Q: The target is a bacterial TfoX N-terminal domain-containing protein: MFGGYGLYHCSKFFGIIHKGRLYFKVTPKTISLYKGHGMKPFRPNAKQTLKSFYEMPPDILEDAERLVAWAQEAGKK

The starting binder is a nanobody, numbered sequentially along its chain: EVQLVESGGGLVQPGGSLRLSCTASGMISNIILMGWYRQAPGNQRELAATIFIDGSTRYADSVKGRFTISRDKNTVYLQMNSLKPEDTAVYYCHLLLPGYGFYFGSYWGQGTQVTVSS

In silico complex, binder last:
Amino acid sequence: MFGGYGLYHCSKFFGIIHKGRLYFKVTPKTISLYKGHGMKPFRPNAKQTLKSFYEMPPDILEDAERLVAWAQEAGKK
Amino acid sequence: EVQLVESGGGLVQPGGSLRLSCTASGMISNIILMGWYRQAPGNQRELAATIFIDGSTRYADSVKGRFTISRDKNTVYLQMNSLKPEDTAVYYCHLLLPGYGFYFGSYWGQGTQVTVSS
């Protein structure tokens, strides 16, 4: 898994932990929220970009209620 | 059901140290993260430290270099060094893990008081 840790919920691969950073799967509904916080797609190395996973904004990660809400959206099919 | 029990709080002089612990009982597999939040009287609860399932950590700027979060299986620790009066707060343990179905489990301990006073 690109040297990272995969996060699963109801058999859905919804997140990645890689080198101390948390990435969630985005959808057309949510991607603008991540981009609006200035976040970029997951790049496990110089040659690969997983465009469907974006880094969790630090202010959301630090706010447990908002973190849970964003996790719920990432876990949806 | 998951229960979190904190311990290790107390009264300490500025510059002192305390070690908090939090033991989770019940379902402890597939943890996404565990963390410590703190709340001083009249203030909003704020994050102090987080440890992810892969062992990596993140800290609030106000505690960086002074606090160390660590995890041993179902117990998370917060080593607090060089304590300041500003660190006085109730410290809450937090656990986030995926539940089955459409929900995530977010669990909190009851809190342990840390008082830094001369």

A: Every structure and change in binding discussed here is a computed prediction, unconfirmed by measurement.

Q: In the binder's CDR2, F52 rests against target I17, L22 and L61, while S56 grazes I17 and G20. Tell me what F52H with S56T does to predicted affinity.

A: Leaves it about unchanged, so the starting design remains the running best. The binder docks differently: H52 hydrogen-bonds to the target's G20 backbone, T56 hydrogen-bonds to target R21, and both lean on R21. These polar contacts may offset the lost hydrophobic packing.

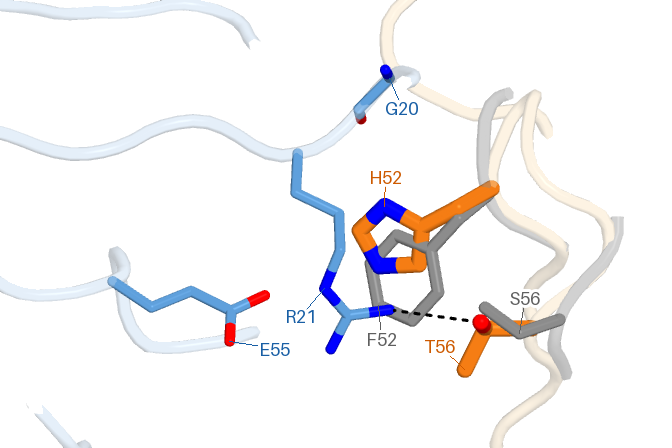
F52H and S56T near target G20, R21 and E55, with the old binder laid onto the new pose, old side chains gray, new ones orange and target residues blue. Each close-up shows one of several predicted models, with close polar atoms joined by dashes; the text follows the consensus of the predictions, so the two can differ.

Q: Binder Y100, in CDR3, has no lasting contact with the target. Could Y100S cost the binder some of its predicted grip?

A: No, the modelled grip stays about as before, and the substitution is not kept. Serine finds no steady partner either, which suggests this side chain matters little. Elsewhere, binder I32 meets target L7, and binder Y37 hydrogen-bonds to the L61 backbone.

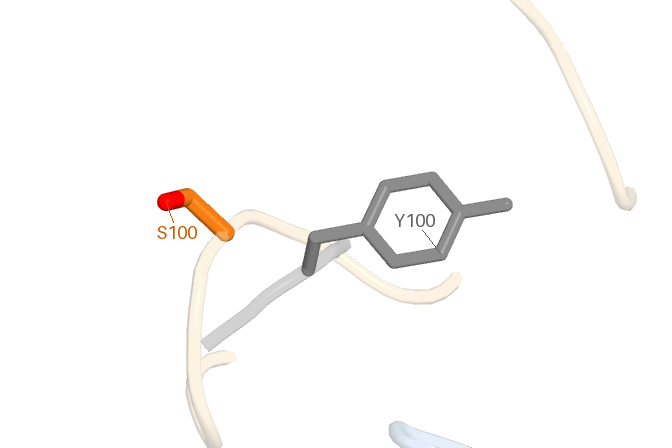
Y100S, with no target residue near enough to draw.

Q: Binder I53 in CDR2 touches target Y5, and P98 in CDR3 touches target H9. Is the candidate with I53V and P98L expected to hold on as well as before?

A: Yes, about as well in the prediction, so neither is carried forward. V53 still meets Y5, while L98 lies against target F14. The backbone hydrogen bond to H9 passes from binder Y103 to F102. Contacts seem to be traded with little net benefit.

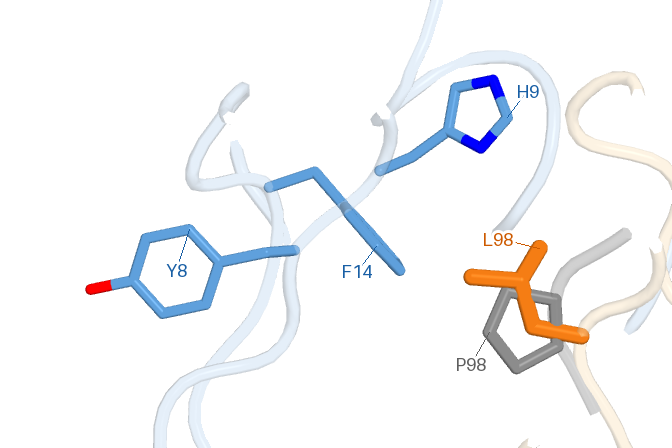
P98L beside target Y8, H9 and F14.

Q: In CDR3, binder G101 and Y103 both hydrogen-bond to target H9 through their backbones. Is predicted binding enhanced by G101Y with Y103R?

A: No, it is computed to be essentially unaltered, and the running best stands. Y101 only brushes H9, and R103 skims target H9 and Q72. Those backbone bonds therefore look dispensable.

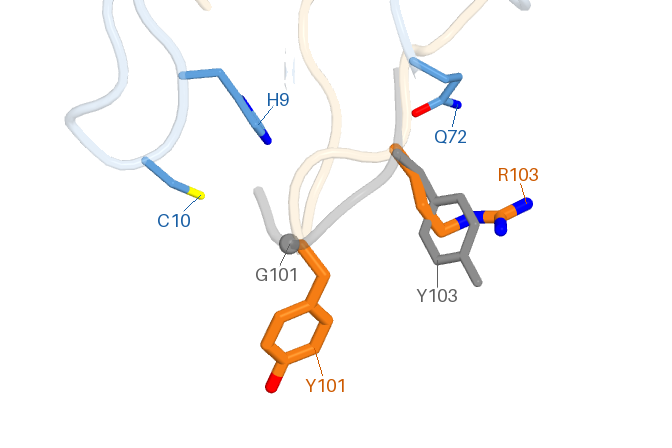
G101Y and Y103R near target H9, C10 and Q72.

Q: Binder I53 contacts target Y5, and H94, at the base of CDR3, contacts target A64. What does I53Y with H94P do to predicted affinity?

A: Lowers it, so both are dropped. The candidate cannot be placed reliably, leaving its contacts unknown. Proline could distort the base of the loop, or tyrosine could crowd Y5, but their effects cannot be separated.

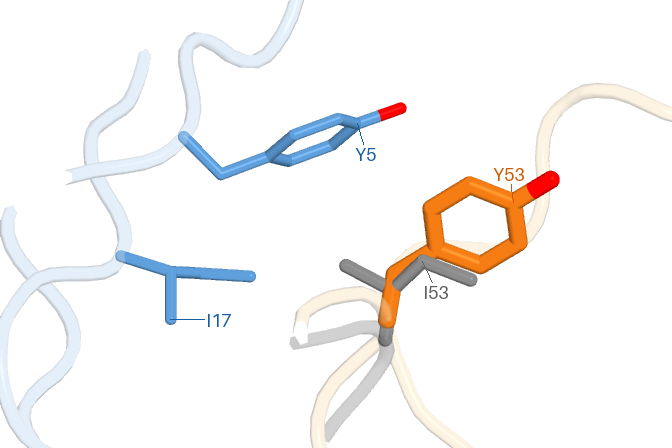
I53Y beside target Y5 and I17.

Q: Binder P98 touches target H9, while G105, also in CDR3, has no steady partner. Could P98F with G105R loosen the modelled grip?

A: No, the predicted grip tightens greatly, and this becomes the running best. F98 spreads across target Y8, H9 and F14, while R105 makes no lasting contact. Binder Y37 and S56 gain hydrogen bonds to the backbones of target E62 and G20, respectively, as binder G101 and Y103 lose theirs to H9. A larger hydrophobic side chain plausibly suits this aromatic patch, though neither substitution can take the credit alone.

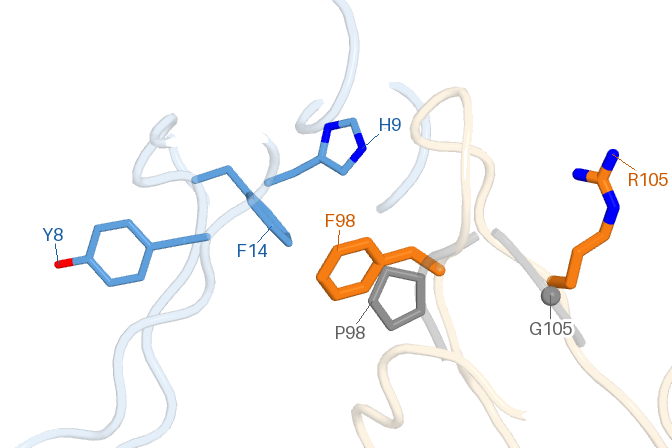
P98F and G105R, shown with target Y8, H9 and F14.

Q: Binder I53 and H94 still sit against target Y5 and A64. With I53F and H94A, is the binder predicted to hold on as well as the running best?

A: No, it is expected to hold on far less well, and the pair is discarded. No dependable docking emerges. Extra bulk at 53, lost packing at 94, or both could be responsible.

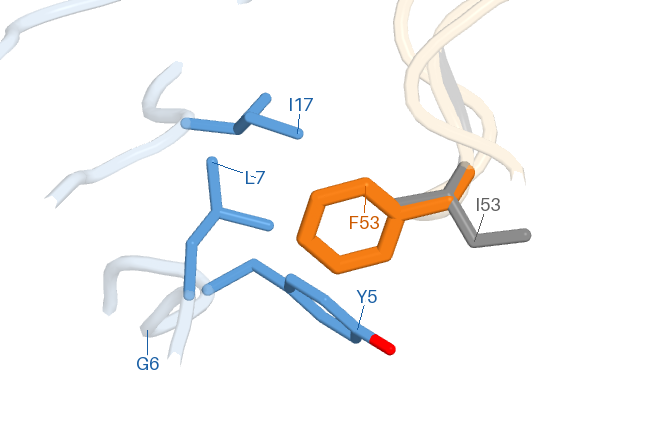
I53F laid onto the earlier design's pose, near target Y5, G6, L7 and I17.

Q: Binder Y103 now just grazes target Q72. Is modelled binding enhanced by Y103R alone?

A: No, the prediction is essentially unaltered, so tyrosine stays. Arginine grazes Q72 in turn, suggesting that either large side chain can occupy this edge of the interface.

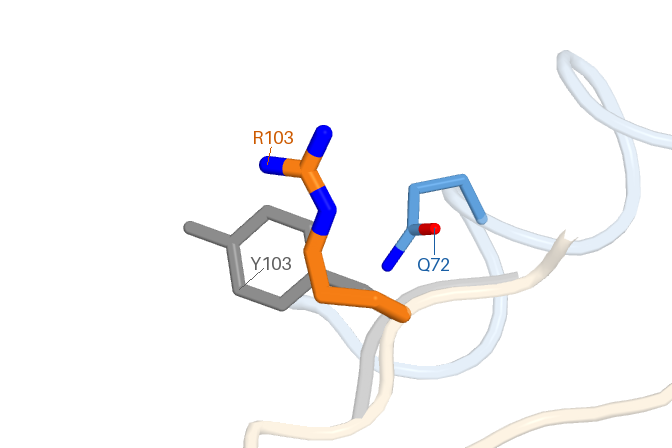
Y103R beside target Q72.

Q: Binder F52 lies against target I17, G20 and L61, and S106 in CDR3 lightly touches target A64 and V68. Tell me what F52N with S106R does to computed affinity.

A: Lowers it sharply, and neither is kept. The binder's placement becomes uncertain. Asparagine may be too small and polar for the hydrophobic patch, and arginine may crowd the target's helix, but either could account for the result.

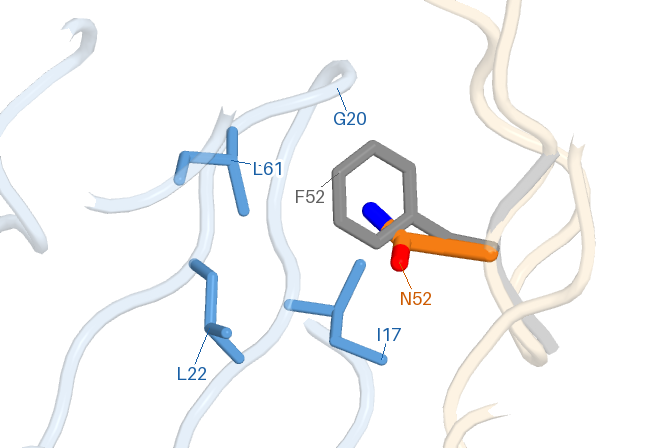
F52N laid onto the earlier design's pose, near target I17, G20, L22 and L61.

Q: Near F52 and its patch, binder D54 in CDR2 rests on target Y5 and I17. Could F52W with D54L cost some predicted grip?

A: No, the modelled grip stays about the same, and the running best is unchanged. In a shifted pose, W52 adds target R21 and L22 and a hydrogen bond to the G20 backbone, while L54 meets target G4 and Y5. Binder L47 leaves target E62, and S56 loses its bond to G20, so gains and losses may cancel.

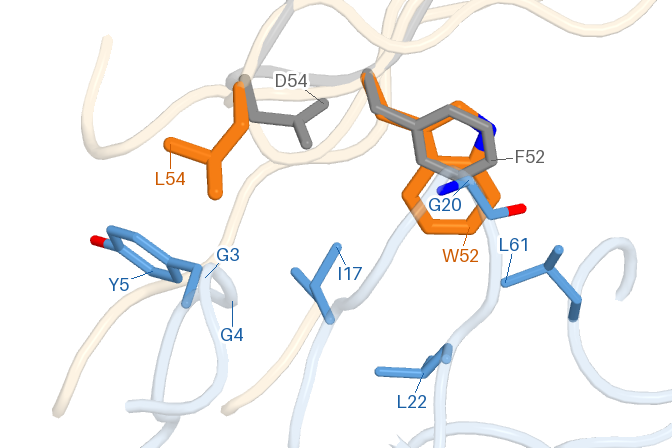
F52W and D54L near target G4, Y5, I17, G20, L22 and L61, with the old binder laid onto the new pose.

Q: Suppose F52W comes with I53F, replacing the isoleucine that touches target Y5. Does that candidate hold on as well in the prediction?

A: No, its predicted hold is far weaker, and it is set aside. W52 makes the same contacts as in the previous candidate, and F53 reaches target Y5 and I17. The pose shifts, binder Y37 and L47 lose contacts with target E62, and binder R58 nears the similarly charged target R21. Bulk at 53 and that repulsion may contribute, although D54L is also absent here.

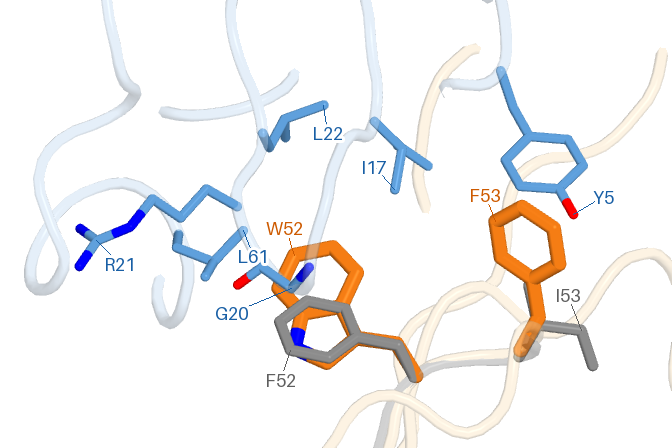
F52W and I53F near target Y5, I17, G20, R21, L22 and L61, with the old binder laid onto the new pose.

Q: Binder F98 covers target Y8, H9 and F14. Is predicted binding enhanced by F98L?

A: Yes, it is computed to be enhanced, making L98 with R105 the running best. Leucine keeps H9 and F14 but gives up Y8. Binder F102 gains a backbone hydrogen bond to H9 and settles against target A74. The smaller hydrophobic side chain may let the neighbouring part of the loop fit more closely.

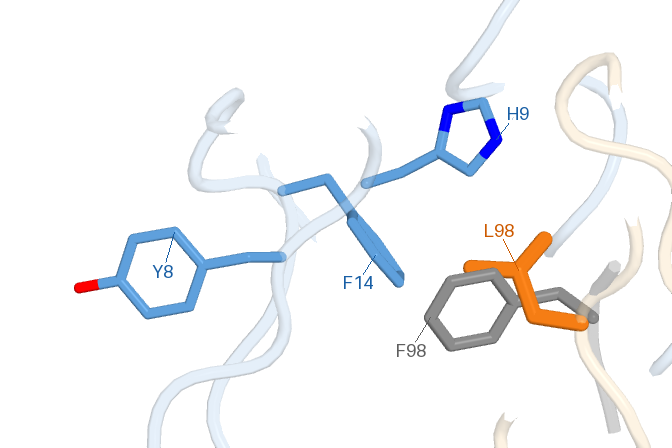
F98L beside target Y8, H9 and F14.

Q: Binder Y103 has only a glancing contact with target Q72. What does Y103Q do to expected affinity?

A: Lowers it greatly, so tyrosine is retained. Glutamine just brushes target V68. Binder Y37 and L47 lose contacts with target E62, F52 leaves target L61, and binder R58 approaches target R21. The slight contacts at 103 do not explain this. Since arginine was tolerated earlier, a large side chain may help support the loop.

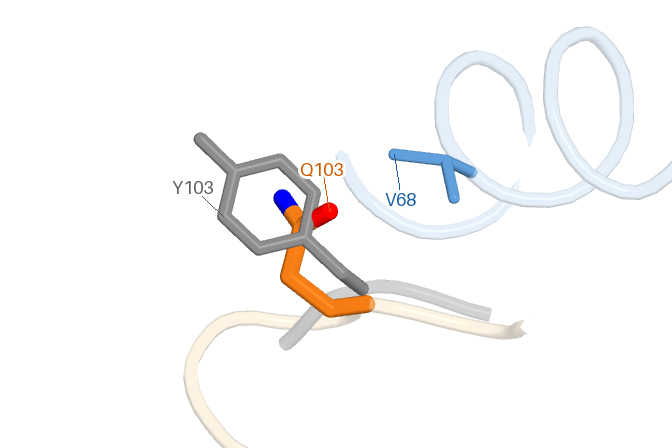
Y103Q near target V68, with the old binder laid onto the new pose.

Q: Binder D54 sits against target Y5 and I17. Could D54M weaken the predicted grip?

A: Yes, the modelled grip loosens a great deal, and aspartate stays. There is no trustworthy pose to show why. Leucine was tolerated here alongside F52W, so the charge is not always required; perhaps methionine's longer shape fits poorly.

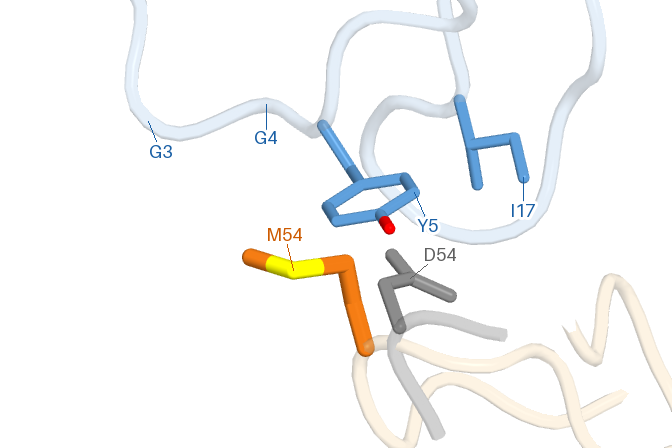
D54M near target G3, G4, Y5 and I17.

Q: F52Y adds a hydroxyl to the binder ring that contacts target I17, G20 and L61. Is this candidate expected to hold on as well as before?

A: No, far less well by prediction, so it is dropped. Y52 keeps I17 and G20 and hydrogen-bonds to the G20 backbone, but loses L61. Binder R58 forms a salt bridge with target E55 while nearing the positive R21, and binder Y37 and L47 lose contacts with target E62. Accommodating the hydroxyl may draw the binder away from the helix carrying L61 and E62.

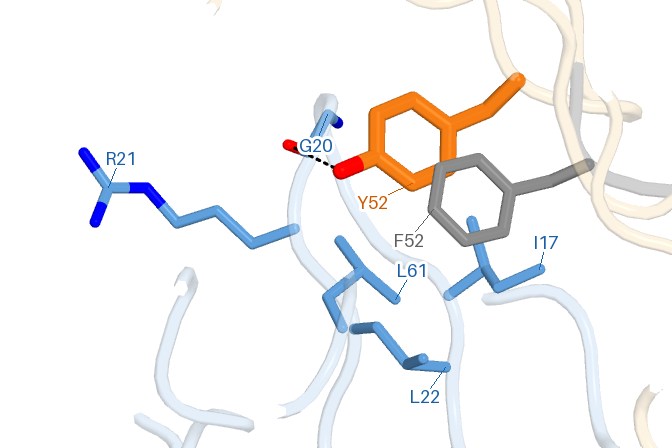
F52Y among target I17, G20, R21, L22 and L61.

Q: Binder L96 in CDR3 nestles against target L67. Is computed binding enhanced by L96Q?

A: No, it is predicted to be greatly diminished, and leucine stays. The docking is too uncertain to give new contacts. A polar amide is probably a poor replacement in a leucine-to-leucine contact, since burying it without hydrogen-bond partners is costly.

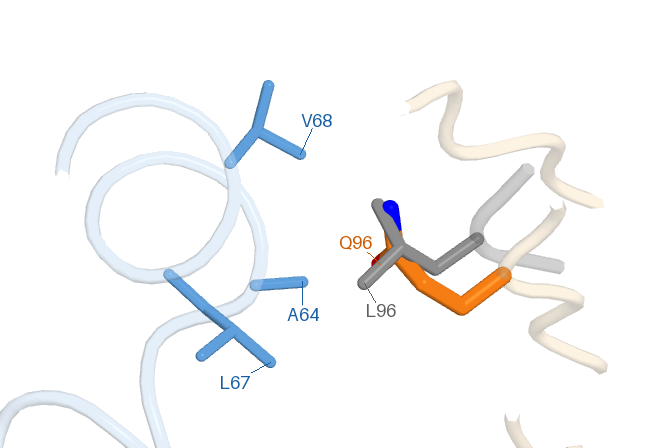
L96Q near target A64, L67 and V68.

Q: F52L removes the binder's aromatic ring from target I17, G20 and L61. Tell me what that does to predicted affinity.

A: Lowers it, so phenylalanine stays. L52 reaches only I17, and binder S56 and R58 lose their contacts with G20, although Y37 regains target A64. Leucine is hydrophobic but apparently too small to span the patch.

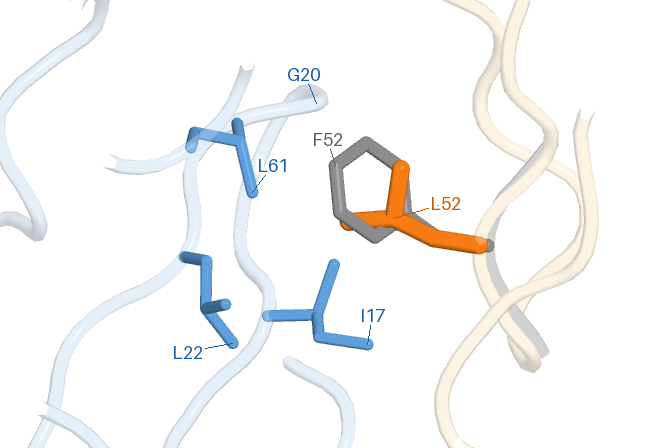
F52L near target I17, G20, L22 and L61.

Q: Which design comes out best overall?

A: The one carrying P98L and G105R relative to the start, with a confidently modelled interface and far better predicted binding: EVQLVESGGGLVQPGGSLRLSCTASGMISNIILMGWYRQAPGNQRELAATIFIDGSTRYADSVKGRFTISRDKNTVYLQMNSLKPEDTAVYYCHLLLLGYGFYFRSYWGQGTQVTVSS

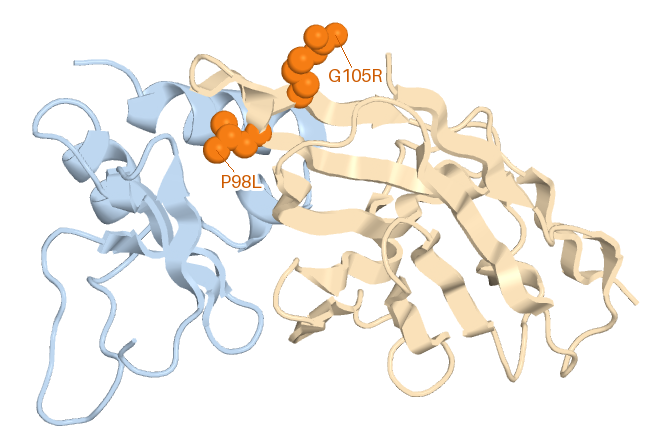
The whole final complex, with the target pale blue, the binder pale orange and the side chains of P98L and G105R as orange spheres.

Q: What does this target want from a binder?

A: The predictions favor hydrophobic CDR3 side chains against its strands and helices: binder L96 on target L67, L98 on H9 and F14, and F102 and F104 reaching from F14 to the helix around A71 to G75. Leucine is preferred to phenylalanine at 98. However, P98L paired with I53V brings no predicted gain, so context matters, and R105 may contribute despite having no steady contact.

In CDR2, they favor phenylalanine at 52, spanning target I17, G20 and L61, with I53 and D54 against target Y5. Histidine and tryptophan at 52 at best break even, each with a partner substitution. In the final model, binder Y37, L47 and R58 hold target E62 through a backbone hydrogen bond, packing and a salt bridge, while H94 and W108 cover target A64.

The predictions argue against tyrosine or leucine at binder position 52, methionine at 54, and glutamine at 96 or 103. Aromatics at 53, replacements of H94, and F52N with S106R are also suspect, though seen only in pairs. Extra local contacts appear to be a poor trade when the binder slips off target E62 and brings its R58 close to target R21.